# Nanobody changes against 7,8-dihydroneopterin aldolase

Target, 7,8-dihydroneopterin aldolase from Brassicaceae: MKSSLETTAPATVEPRVLGTESSEKNSSMTGDKLRLKGLKFYGHHGAIPEEKTLGQMFLVDIDAWMSLREAGESDNLADTISYVDIFSIAKEIVEGSPKNLLEAVAEQIASRTLETFHQITAVRVKVSKPNVALIKTTIDYLGVEIVRQRKH

Starting nanobody, numbered sequentially along the chain: QVQLQESGGGLVQPGGSLRLSCAASGDGFYIDNMGWYRQAPGHQRELVAVKSPLVFTYYTESVKGRFTISRDNARKMVYLQMNSLKPEDTAVYYCNAKVVFDDDPSHRPYRYWGQGTQVTVSS

All structures and binding effects here are computed, not measured.

## Tyr30 to Arg, Phe56 to Asp

The binder's Tyr30 (CDR1) rests on target His118, and its Phe56 (CDR2) on target Leu77, Ser82 and Val84. How do these changes affect binding?

Result: Predicted binding is greatly reduced. Arg30 hydrogen-bonds to His118 and Asp56 to Ser82, but the Leu77 contact disappears. An acid may be unwelcome so near target Asp85.

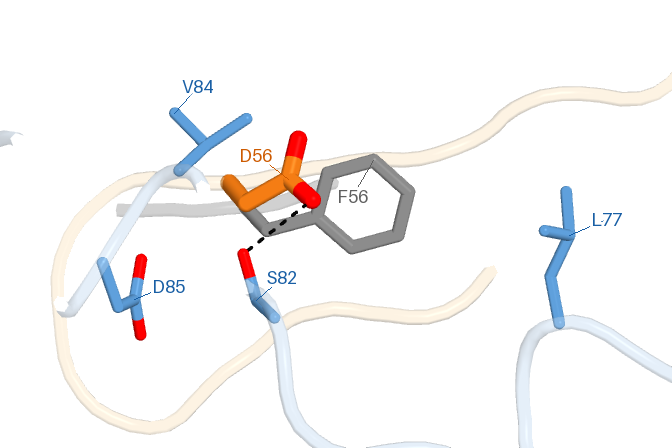
Phe56 to Asp beside target Leu77, Ser82, Val84 and Asp85, with the old side chain gray, the new orange and the target blue. Dashes in these pictures mark polar contacts in a single prediction; the text follows the consensus of the predictions, so the two can differ.

## Lys98 to Arg, Pro105 to Val

In CDR3, Lys98 forms salt bridges with target Glu70 and Asp79, while Pro105 grazes target His152. What does this pair do to affinity?

Result: It raises predicted affinity, and both changes are kept. In a shifted pose, Arg98 retains Glu70 and hydrogen-bonds to target Gln119 and the backbone of Ala78 and Asp79. Val105 pairs backbones with target Val17, plausibly using the amide hydrogen that proline lacks.

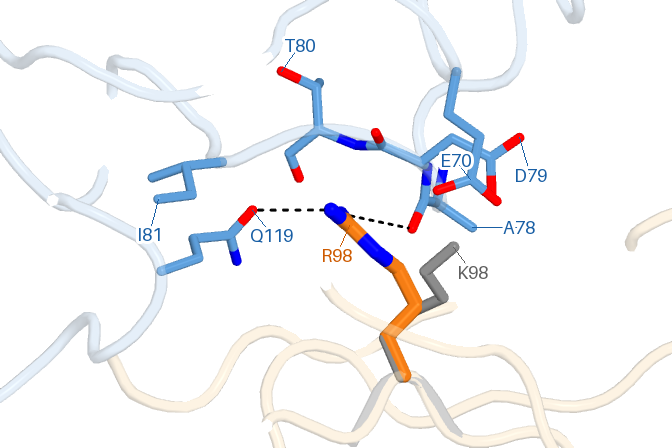
Lys98 to Arg near target Glu70, Asp79 and Gln119, with the old binder laid onto the new pose.

## Phe56 to Thr, Val105 to Leu

Phe56 covers target Leu77, Ser82 and Val84; Val105 lies against target Val17 and Gly19. Can you predict the effect on engagement?

Result: Probably little change, so neither is kept. Thr56 hydrogen-bonds to target Ser82 and Asp85, perhaps offsetting lost packing. Leu105 touches target Ser22 instead.

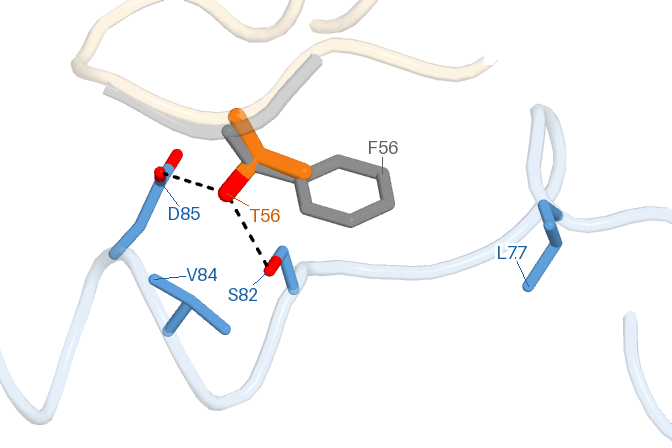
Phe56 to Thr beside target Leu77, Ser82, Val84 and Asp85.

## Tyr30 to His, Asp32 to Leu

In CDR1, Tyr30 contacts target Thr116 and His118, and Asp32 hydrogen-bonds to target Gln119. Is a colleague right that this mutant binds more poorly than the best design so far?

Result: Yes, the prediction is far poorer, with no reliable binding arrangement. Leucine's side chain cannot hydrogen-bond to Gln119, though either change could be responsible.

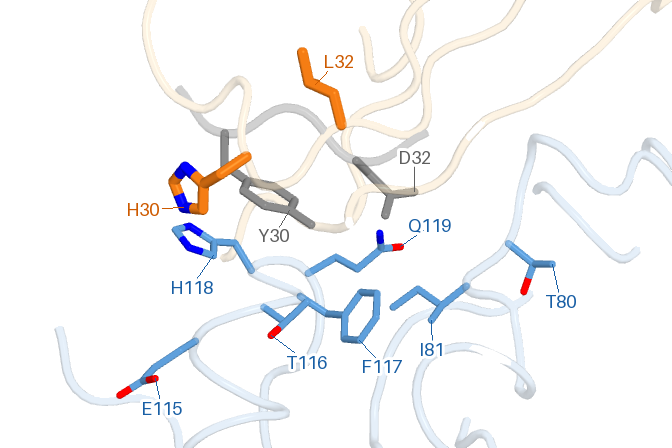
Tyr30 to His and Asp32 to Leu, laid onto the earlier pose near target Thr116, His118 and Gln119.

## Pro53 to Asp, Leu54 to Val

In CDR2, Pro53 leans on target Phe117, and Leu54 on Asp85 and Ile89 of a target helix. How would you summarise the binding consequence?

Result: Reduced binding is predicted. Asp53 finds no stable partner, and Val54 touches Asp85 and Phe117 but seems too short to reach Ile89.

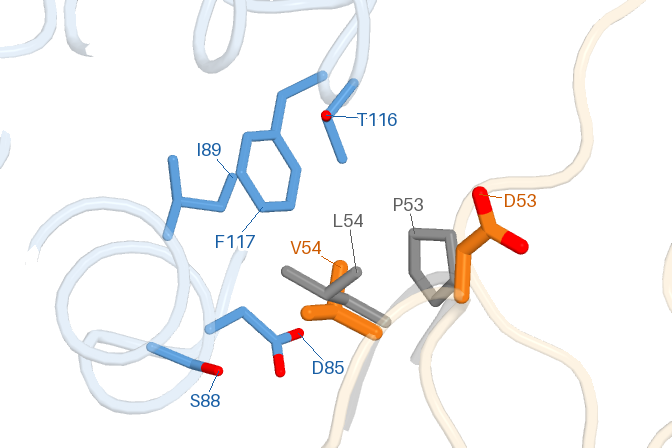
Pro53 to Asp and Leu54 to Val near target Asp85, Ile89 and Phe117.

## Pro53 to Asn, Arg111 to Lys

Pro53 touches target Phe117, while Arg111 (CDR3) pairs with target Glu70 and Asp79. What happens to affinity?

Result: Predicted affinity rises, and both changes carry forward. Lys111 preserves both salt bridges. Asn53 hydrogen-bonds to the backbone of target Thr116, a possible source of the gain.

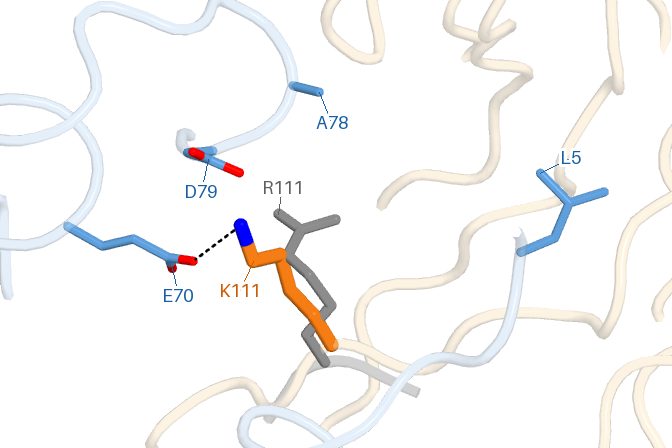
Arg111 to Lys beside target Glu70 and Asp79.

## Tyr30 to Trp, Asn33 to Tyr

Tyr30 contacts target Thr116 and His118; Asn33 (CDR1) hydrogen-bonds to the backbone of target Ala78 and Thr80. What do you expect for engagement?

Result: Probably much weaker engagement. Trp30 keeps the bond to Thr116, and Tyr33 bonds to target Thr80 and Ser82. However, the pose moves and framework Tyr37 loses target Asn76, suggesting that the larger rings crowd the interface.

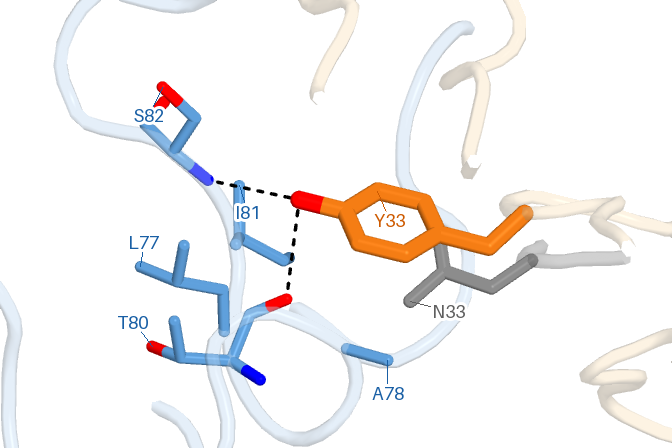
Asn33 to Tyr near target Ala78, Thr80 and Ser82.

## Asp32 to Asn, Tyr110 to Phe

Asp32 hydrogen-bonds to target Gln119, while Tyr110 (CDR3) only brushes target Glu14 and Pro15. A colleague expects poorer binding than the best design so far; do you agree?

Result: No, stronger binding is predicted, and both changes stay. Asn32 keeps the bond and also nestles against Gln119. Phe110 settles on target Glu14 and Arg16, so closer packing at either position may help.

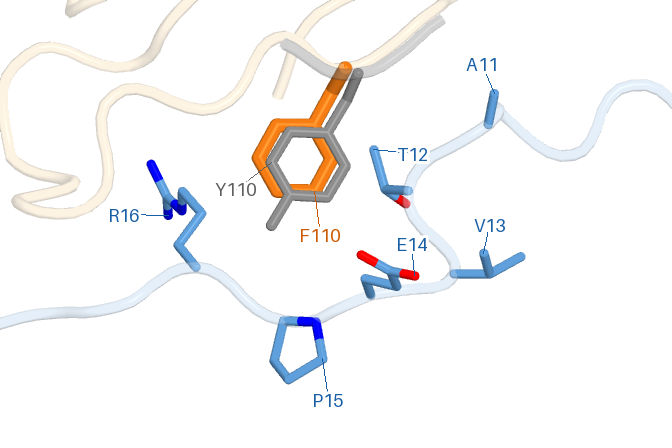
Tyr110 to Phe beside target Glu14, Pro15 and Arg16.

## Val55 to Arg, Lys111 to Trp

The backbone of Val55 (CDR2) hydrogen-bonds to target Asp85, and Lys111 pairs with target Glu70 and Asp79. What is the consequence for binding?

Result: Predicted binding drops sharply, and the mutant cannot be placed with confidence. Tryptophan cannot form those salt bridges, a likely cost, although Arg55 may also interfere.

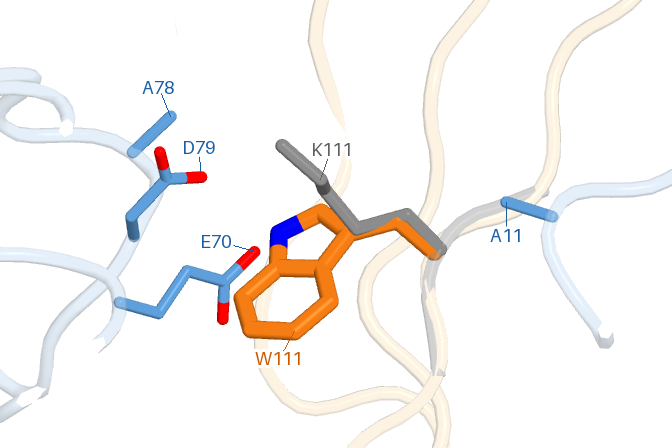
Lys111 to Trp, laid onto the earlier pose near target Glu70 and Asp79.

## Ser52 to Gly, Pro109 to Trp

Ser52 (CDR2) hydrogen-bonds to target Asp85, and Pro109 (CDR3) sits against target Gln119. What do these changes do to affinity?

Result: They lower predicted affinity greatly. Gly52 has no hydroxyl to offer Asp85. Trp109 spreads over target Asp79, Thr80 and Gln119, and its bulk may drive the accompanying shift in pose.

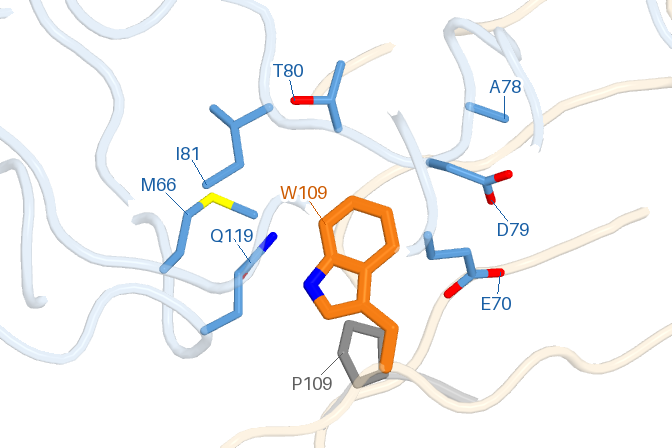
Pro109 to Trp near target Asp79, Thr80 and Gln119.

## Val55 to Ile, Asp103 to Gly

Val55 bonds to target Asp85 through its backbone; Asp103 (CDR3) forms a salt bridge with target Arg16. What is your forecast for engagement?

Result: Probably no real change, and neither is kept. The pose shifts and Gly103 loses contact, while Ile55 adds packing on target Val84 and Ser88. These effects may cancel.

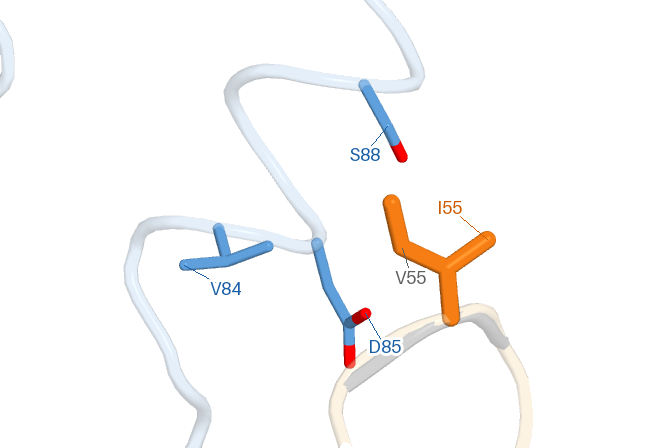
Val55 to Ile beside target Val84, Asp85 and Ser88.

## Asn53 to Pro, Arg98 to Lys

Asn53 bonds to the backbone of target Thr116, and Arg98 engages target Glu70 and Asp79. Does restoring the starting residues weaken binding, as a colleague suspects?

Result: Yes, predicted binding is weaker than for the best design so far. Pro53 returns to target Phe117 and Lys98 bridges both acids, but their hydrogen bonds to the target backbone vanish, which may explain the decline.

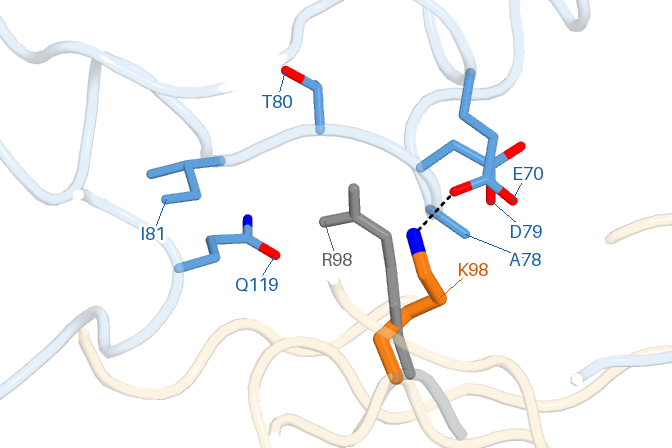
Arg98 to Lys near target Glu70 and Asp79.

## Ser52 to Val, Val55 to Asn

Ser52 and the backbone of Val55 both hydrogen-bond to target Asp85. How does this mutant's binding compare?

Result: It is predicted to be greatly reduced. Asn55 keeps the backbone bond, but Val52 makes no lasting contact and the pose moves. As with glycine, the missing hydroxyl is a plausible cause.

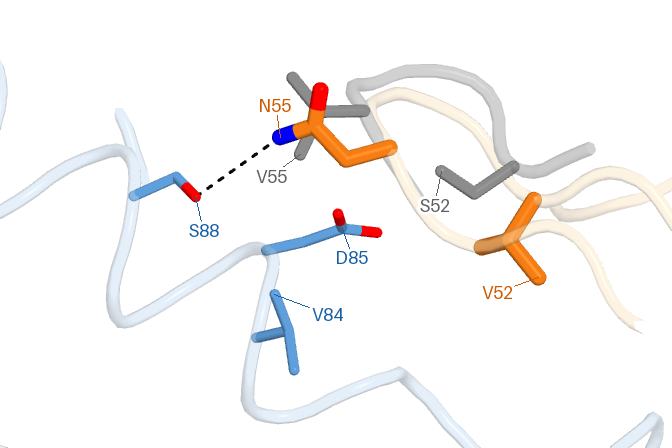
Ser52 to Val and Val55 to Asn near target Val84, Asp85 and Ser88.

## Phe101 to Arg, Asp104 to Leu

In CDR3, both residues touch target Arg16, and Asp104 also bonds to the backbone of target Val17. What becomes of affinity?

Result: Predicted affinity holds steady, and neither change is adopted. The pose shifts and both new residues lose steady contact, suggesting that these contacts are dispensable.

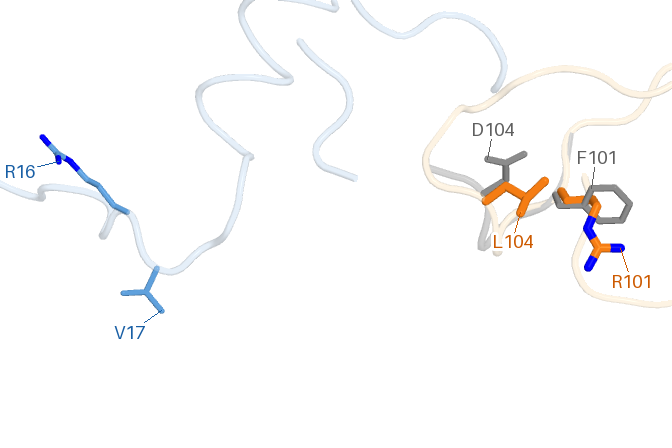
Phe101 to Arg and Asp104 to Leu near target Arg16 and Val17.

## Leu54 to Thr, Val100 to Phe

Leu54 fits against target Asp85, Ile89, Thr116 and Phe117; Val100 (CDR3) touches target His118 and Gln119. What do you predict for engagement?

Result: Probably weaker engagement. In an altered pose, Thr54 trades its packing for a hydrogen bond to Asp85, and Phe100 retains only Gln119. Like valine, threonine seems too small for position 54.

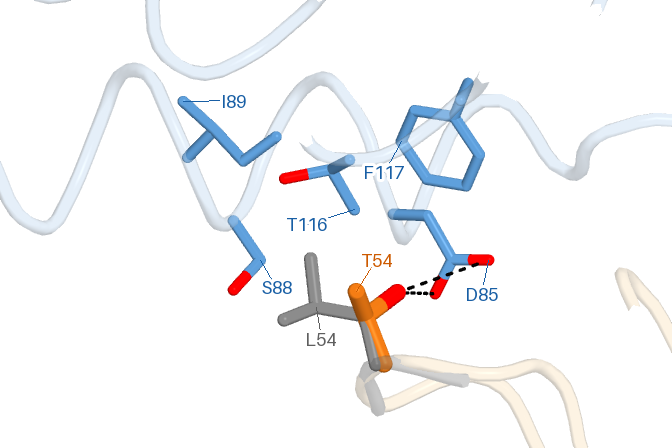
Leu54 to Thr near target Asp85, Ile89, Thr116 and Phe117.

## Arg98 to Asp, Phe101 to Leu

Arg98 engages target Glu70 and Asp79, and Phe101 rests on target Arg16. A colleague thinks this mutant binds more poorly than the best design so far; is that so?

Result: Yes, far more poorly by prediction. The pose shifts, Leu101 loses contact, and Asp98 sits close to the like-charged Asp79. Repulsion is the likelier cause, since an earlier mutant tolerated losing Phe101.

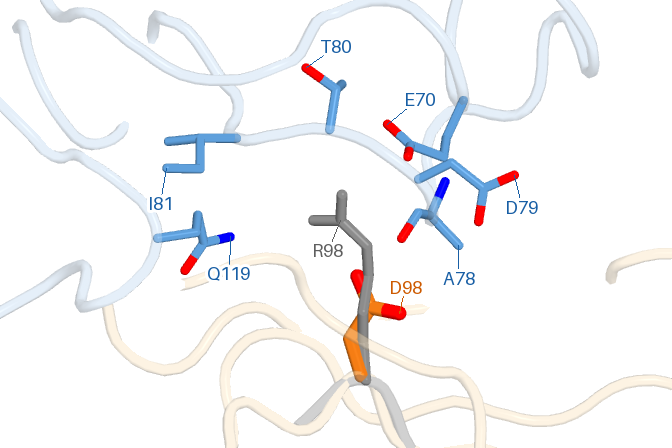
Arg98 to Asp near target Glu70 and Asp79.

## The overall best design

The best design combines Asp32 to Asn, Pro53 to Asn, Lys98 to Arg, Pro105 to Val, Tyr110 to Phe and Arg111 to Lys. Its interface is confidently modelled, and its predicted binding far exceeds the starting nanobody's.

Final sequence: QVQLQESGGGLVQPGGSLRLSCAASGDGFYINNMGWYRQAPGHQRELVAVKSNLVFTYYTESVKGRFTISRDNARKMVYLQMNSLKPEDTAVYYCNARVVFDDDVSHRPFKYWGQGTQVTVSS

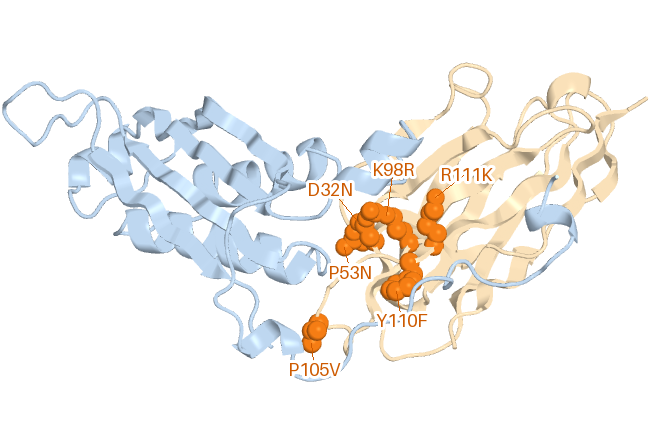
The final complex, with the target pale blue, the binder pale orange and changed side chains as orange spheres.

## What this target wants

Because changes came in pairs, individual preferences remain inferences. The predictions favor positive charges at binder positions 98 and 111, facing target Glu70 and Asp79. They also favor compact hydrogen-bonding residues: Ser52 for target Asp85, Asn32 for Gln119, Asn33 for the backbone of Ala78 and Thr80, and Asn53 for that of Thr116.

Nonpolar packing comes from binder Leu54, between target Ile89 and Phe117, and from Val105 and Phe110, along the target loop from Glu14 to Gly19. Binder Tyr30 is best retained, as every mutant replacing it fares much worse, while positions 101, 103 and 104 appear tolerant.

In the binder, the predictions argue against acids at 53, 56 and 98, shorter side chains at 54, losing the hydroxyl at 52, and bulky rings at 33, 100, 109 and 111.